User: A glutamate on one of the target's helices meets three side chains of this nanobody. The target is a lactate/malate dehydrogenase N-terminal domain-containing protein from a Gammaproteobacteria bacterium.

Target: MKEINVAVTGGAGQIAYSLLPRLVSGETFGVDTKVNLRLIEIPQVVDKLEGTIMELIDCGFEQTGSLLATADIKEGVKDAHWVLLVGSIPRGIVV

Starting nanobody: QVQLVESGGGLVQTGGSLRLSCAASGRTSDIGRVGWFRQAPGKEREFVSSIRWNGDSTFYANSVKGRFTISRDNAKNTVYLQMNSLKAEDTAVYYCAAGRPYYLALQEESAYAYWGQGTQVTVSS

In silico complex, binder last:
Amino acid sequence: MKEINVAVTGGAGQIAYSLLPRLVSGETFGVDTKVNLRLIEIPQVVDKLEGTIMELIDCGFEQTGSLLATADIKEGVKDAHWVLLVGSIPRGIVV
Amino acid sequence: QVQLVESGGGLVQTGGSLRLSCAASGRTSDIGRVGWFRQAPGKEREFVSSIRWNGDSTFYANSVKGRFTISRDNAKNTVYLQMNSLKAEDTAVYYCAAGRPYYLALQEESAYAYWGQGTQVTVSS
């Protein structure tokens, strides 16, 4: 199975919530592609992604690779094949 | 800057119980989540359970759900893993690990910055 790294900004947002299952289910990148997902949020919000990660794990898709949420944008985008700018980029973040 | 020390491992028969302890010291404000991982001989290290350092959130690998319980006593800076109904396949070195705040992975070992030395658990028939 091929692997790709996908970073998503604003991962706790309403639009990201409906998007994330499609990214890791094989619907977006194909059934033969495993997706390592990096959710990027500001420190004040990033803890809300714990529940989101639990829900994605519980979906049990074969295409779901590693799931990470971080407030460190450099770590979030490191070696990413795709960076999806779903939420606003806070001031001071450089991509 | 965070030190983790595991204890409570040992030899137990199938169906038995053990309680592992992970004592944290140093800059405990740098702990967001504590996890347990295990490594059986000839296998890769795998996730067992994790708990939020300052909260009630717990998560378990499917292989241990219903048998293992993770808990904490922050007055003692200690996380516990109560292991019940032990099976031969639970034989492993168990490691305590701590992840930093704002860097969340429930089960991804690469997100855990601090690691203990490990404690051996052996389950025999």

How do they fit together?

Advisor: The structures are models, so every binding effect is a prediction rather than a measurement. Numbered sequentially along each chain, that glutamate is Glu50. It forms salt bridges with the binder's Arg33 (CDR1) and Arg52 (CDR2) and a hydrogen bond with Ser57 (CDR2). CDR3 covers the helix and a neighboring strand. Each step mutates the baseline, the best design so far.

User: What do Tyr103Leu and Leu104Ile do in CDR3?

Advisor: The modelled interface improves, and both join the baseline. Leu103 keeps the tyrosine's contact with target Leu68 but leaves Thr70 and Glu75. Ile104 trades Val46 and Asp47 for Glu50, retaining the packing and backbone hydrogen bond with Ala69. Neither mutation can be credited alone.

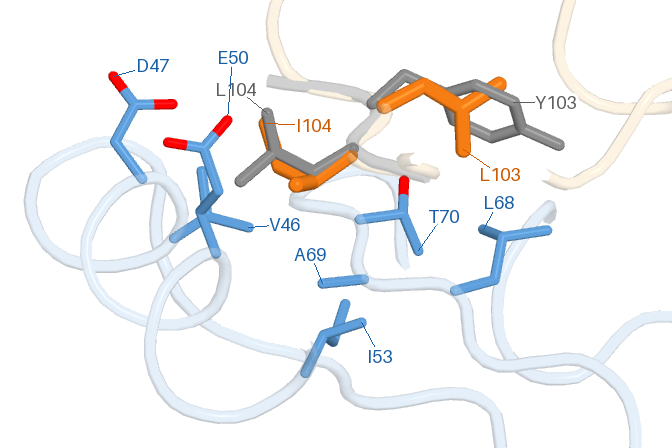
Tyr103Leu and Leu104Ile near target Glu50, Leu68 and Ala69, with old side chains gray, new ones orange and target residues blue. In every panel, a dashed line is a polar contact in that particular model; the text goes by what most predictions agree on, which may be fewer bonds.

User: And Tyr102Val, next door?

Advisor: The calculation favors it, so it is carried forward. The tyrosine lies against target Pro43 and Val46, with a backbone bond to Ala71. Valine instead touches Asp72 and bonds through its backbone to Thr70. Binder Ile104 also gains Val46, and Glu108 gains Leu68, suggesting that a smaller residue lets the loop settle.

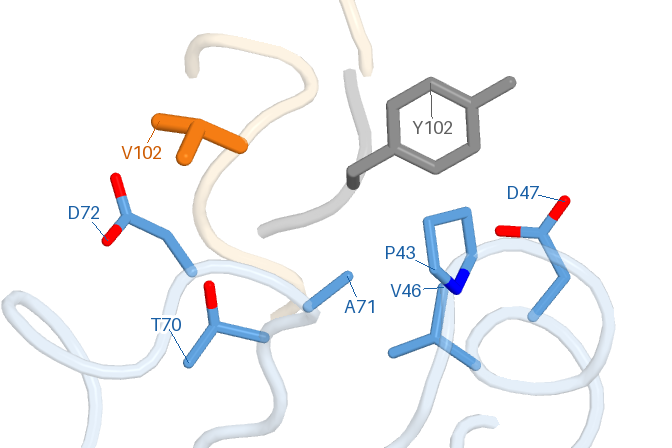
Tyr102Val with target Pro43, Val46, Thr70 and Asp72.

User: What about Arg33Lys with Val102Thr?

Advisor: The predicted effect is strongly negative, with no reliable placement of the binder. Lysine may replace arginine poorly at target Glu50, or threonine's polarity may unsettle the contact with Asp72.

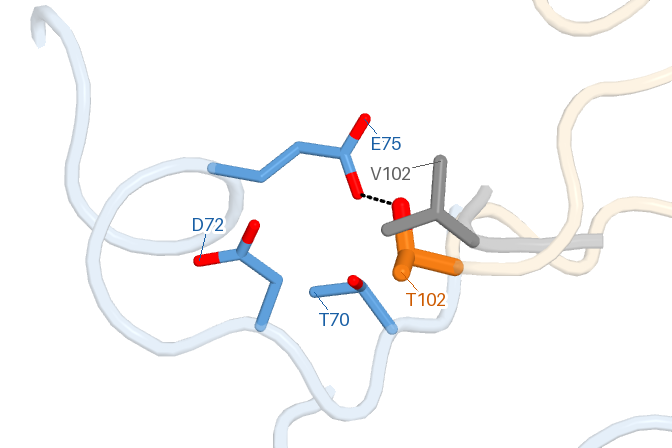
Val102Thr beside target Thr70, Asp72 and Glu75.

User: How do Leu103His and Glu108Asp fare in CDR3?

Advisor: The modelled interface deteriorates sharply. Histidine keeps target Leu68, adds Glu75 and hydrogen-bonds to Thr70. However, Asp108 only grazes Ser66 and Leu67, losing glutamate's bond to the Leu67 backbone, and binder Ile104 stops packing against Ala69. The new contacts apparently cannot offset a disturbed fit along the strand.

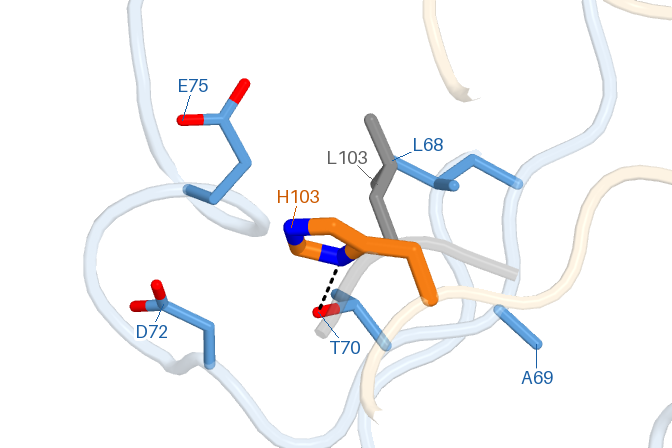
Leu103His with target Leu68, Thr70 and Glu75.

User: Is there room for Ala105Thr?

Advisor: It is predicted to be very harmful. This CDR3 alanine just brushes target Leu67 and Leu68, and with threonine no dependable binding pose emerges. A branched side chain may crowd the strand.

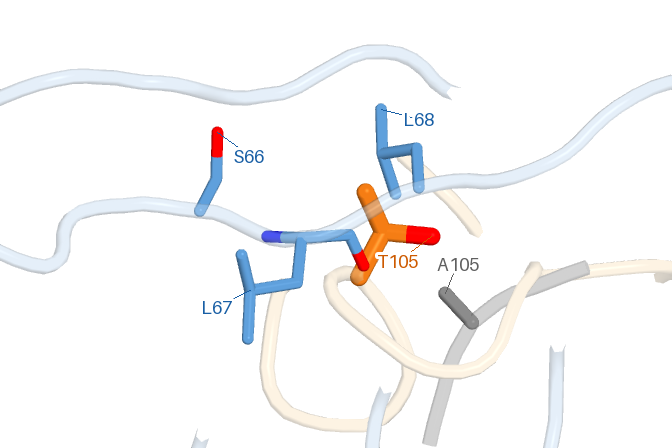
Ala105Thr laid onto the earlier pose, near target Leu67 and Leu68.

User: What does Leu106Pro do?

Advisor: The calculation heavily disfavors it. Leucine rests on the target helix at Glu50, Ile53 and Met54, while the proline variant has no trustworthy placement. Proline probably removes hydrophobic coverage and constrains CDR3 awkwardly.

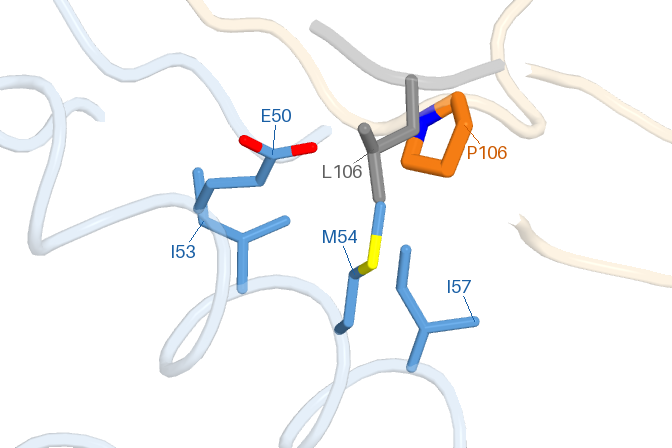
Leu106Pro facing target Glu50, Ile53, Met54 and Ile57.

User: And Ser57Lys, in CDR2?

Advisor: The predicted effect is negative. Serine hydrogen-bonds to target Glu50, whereas lysine only skims it and Asp47. Binder Glu108 also loses its bond to Leu67. A short hydroxyl seems to fit better than another long, positive side chain.

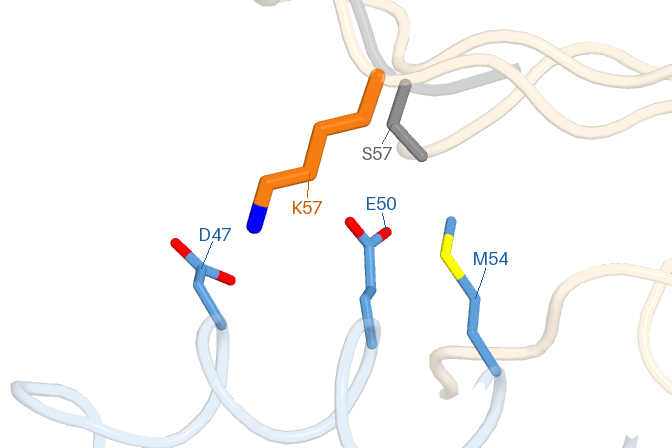
Ser57Lys near target Asp47 and Glu50.

User: What happens with Arg52Lys plus Glu108Ala?

Advisor: Together they are predicted to be very harmful. Lysine preserves the salt bridge to target Glu50, but alanine cannot make glutamate's bond to Leu67 and hardly reaches the strand. Binder Leu103 also leaves Leu68. That points toward position 108, without clearing the lysine.

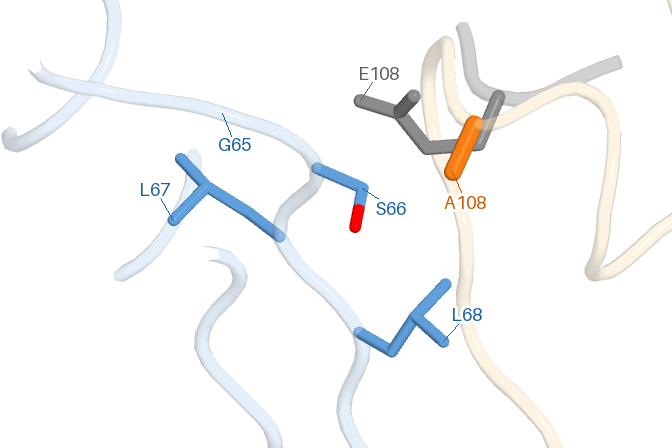
Glu108Ala beside target Ser66, Leu67 and Leu68.

User: How about Glu108Gln alone?

Advisor: It is strongly disfavored by the calculation, and no credible pose remains. Glutamine is similar in size but neutral, so the bond to the target's Leu67 backbone may depend on a carboxylate, a stronger acceptor.

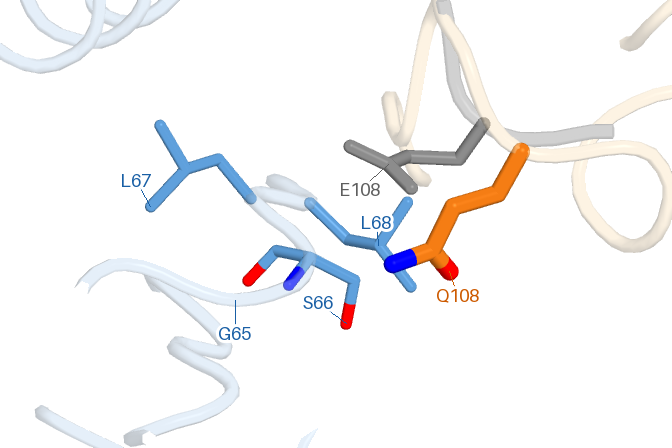
Glu108Gln laid onto the earlier pose, near target Ser66, Leu67 and Leu68.

User: And Arg33Lys combined with Glu108Gln?

Advisor: The predicted effect is severely negative, and the binder's placement is uncertain. The mutations alter the partners of target Glu50 and Leu67, but glutamine alone does comparable damage, so this says little about lysine.

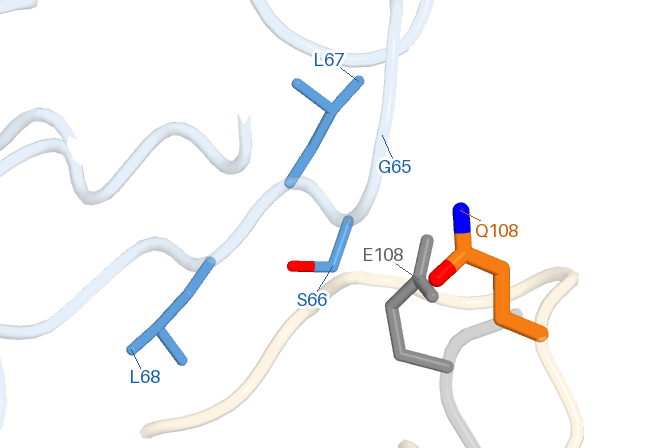
Glu108Gln with target Gly65, Ser66, Leu67 and Leu68.

User: What of Arg52Leu with Leu103Tyr?

Advisor: The calculation strongly disfavors the pair and yields no convincing pose. Leucine cannot form a salt bridge with target Glu50, the likelier problem, since the starting design accommodates tyrosine against Leu68.

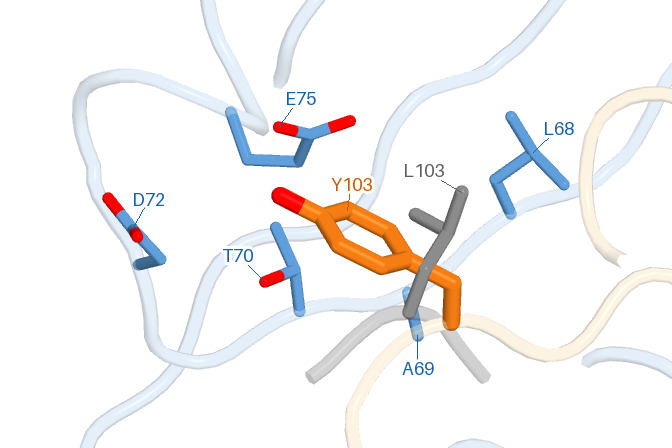
Leu103Tyr laid onto the earlier pose, near target Leu68, Thr70 and Glu75.

User: Suppose Arg33Val comes with Ile104Arg?

Advisor: That is predicted to do great harm, leaving no reliable arrangement. Valine removes a charged partner of target Glu50, while arginine puts a long, charged group where isoleucine fits against Val46, Glu50 and Ala69. Either could be responsible.

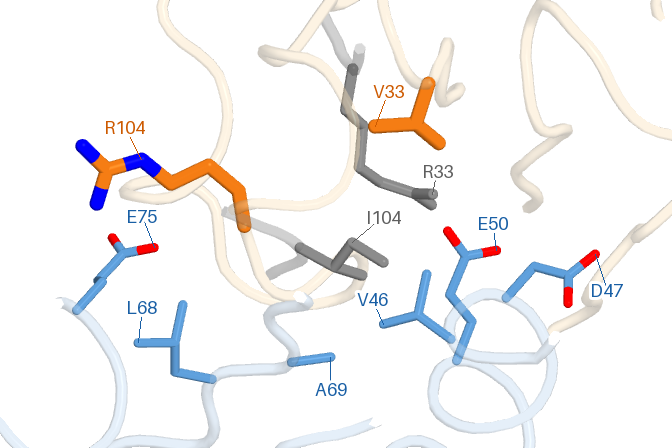
Arg33Val and Ile104Arg with target Val46, Glu50 and Ala69.

User: What do Leu106Ile and Glu108Asp do?

Advisor: The modelled interface improves, and both enter the baseline. Isoleucine keeps target Glu50, Ile53 and Met54 and adds Ile57, extending the hydrophobic contact. Aspartate gives up Leu68 but retains Ser66 and the Leu67 backbone bond. It loses that bond when paired with His103, so its fit seems to depend on its neighbors.

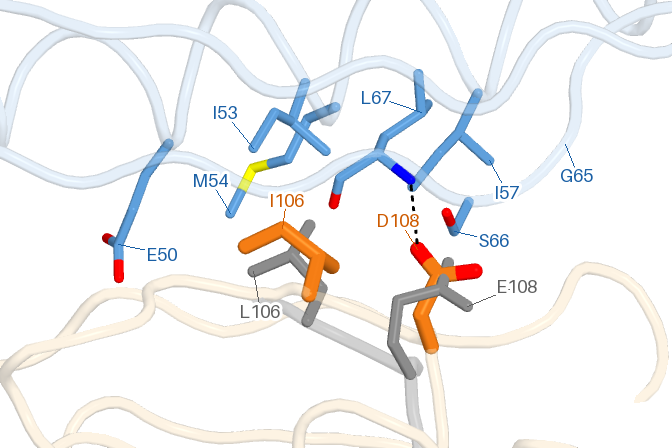
Leu106Ile and Glu108Asp with target Ile53, Met54, Ile57, Ser66 and Leu67.

User: And Ser110Pro, further along CDR3?

Advisor: It is predicted to be helpful and is kept. Neither residue touches the target consistently, so contacts do not explain the gain. Proline might stiffen the loop in a useful shape.

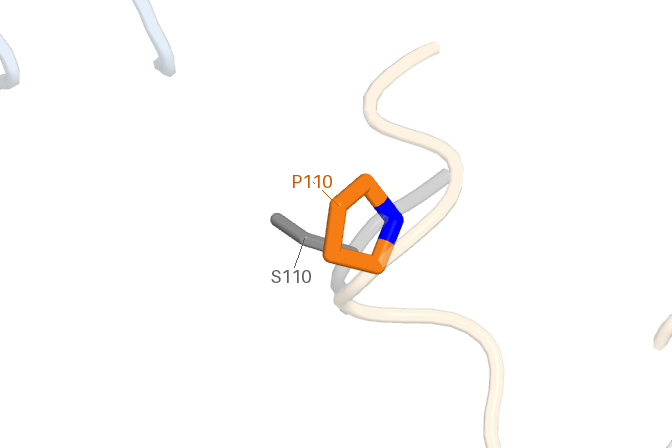
Ser110Pro, with no target residue close enough to draw.

User: What about Gln107Val?

Advisor: It is predicted to be harmless but no real gain, so the baseline keeps glutamine. Both side chains rest against target Ile57, suggesting that the amide is dispensable.

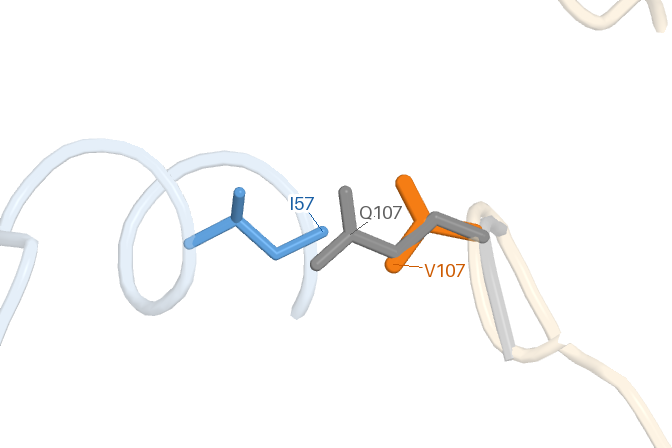
Gln107Val beside target Ile57.

User: How does Leu103Val fare?

Advisor: The calculation disfavors it. Valine keeps target Leu68 and adds Glu75, while binder Phe59 picks up Asp58. These additions do not explain the decline, though leucine's longer reach may cover Leu68 better.

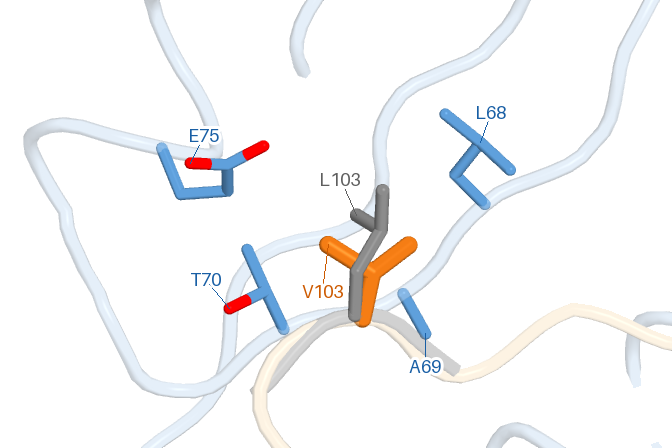
Leu103Val with target Leu68, Thr70 and Glu75.

User: And Phe59Leu, in CDR2?

Advisor: The modelled interface deteriorates markedly. Leucine still touches target Met54 and Ile57, and binder Arg52 even gains a salt bridge with Asp47. The broad aromatic ring presumably covers this hydrophobic patch more fully.

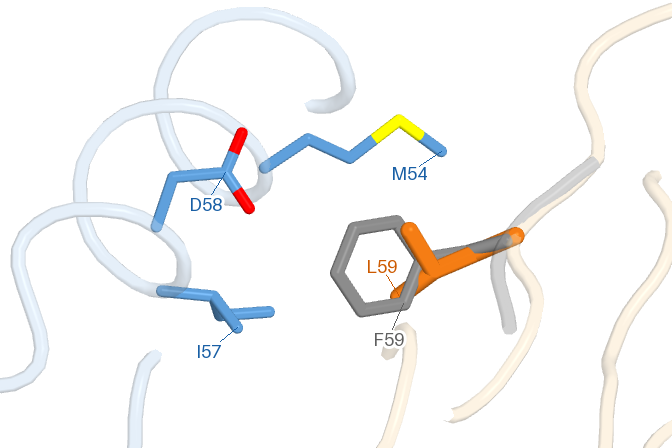
Phe59Leu facing target Met54, Ile57 and Asp58.

User: Which design comes out best?

Advisor: It carries Tyr102Val, Tyr103Leu, Leu104Ile, Leu106Ile, Glu108Asp and Ser110Pro, all in CDR3. The calculation strongly favors it over the start and models its interface confidently, including a salt bridge from framework Lys65 to target Asp58.

Its sequence: QVQLVESGGGLVQTGGSLRLSCAASGRTSDIGRVGWFRQAPGKEREFVSSIRWNGDSTFYANSVKGRFTISRDNAKNTVYLQMNSLKAEDTAVYYCAAGRPVLIAIQDEPAYAYWGQGTQVTVSS

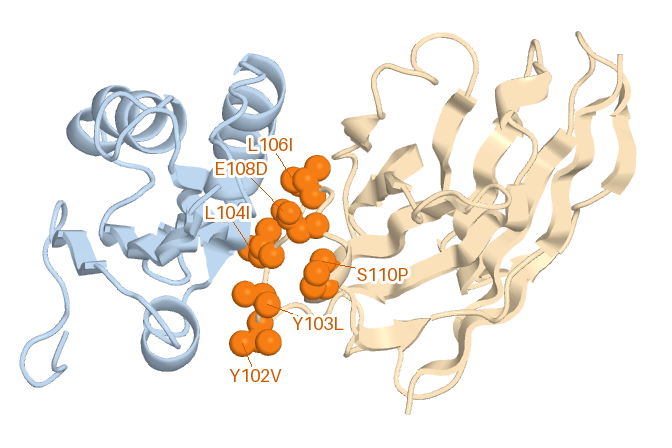
The final complex, target pale blue and binder pale orange, with mutated side chains as orange spheres.

User: So what does this target want from a binder?

Advisor: The predictions favor surrounding target Glu50 with Arg33, Arg52 and a small Ser57, although neither arginine is ever mutated alone. The helix patch of Ile53, Met54 and Ile57 suits an aromatic Phe59 and an aliphatic Ile106.

Along the target strand, they favor Val102, Leu103 and Ile104, with backbone bonds to Thr70 and Ala69, a small Ala105, and a carboxylate at 108 for the Leu67 backbone. Binder position 107 accepts glutamine or valine, and 110 prefers proline to serine.

They argue against lysine at 57, leucine at 59, valine at 103, threonine at 105, proline at 106 and a neutral residue at 108. Extra contacts alone do not make a better modelled interface.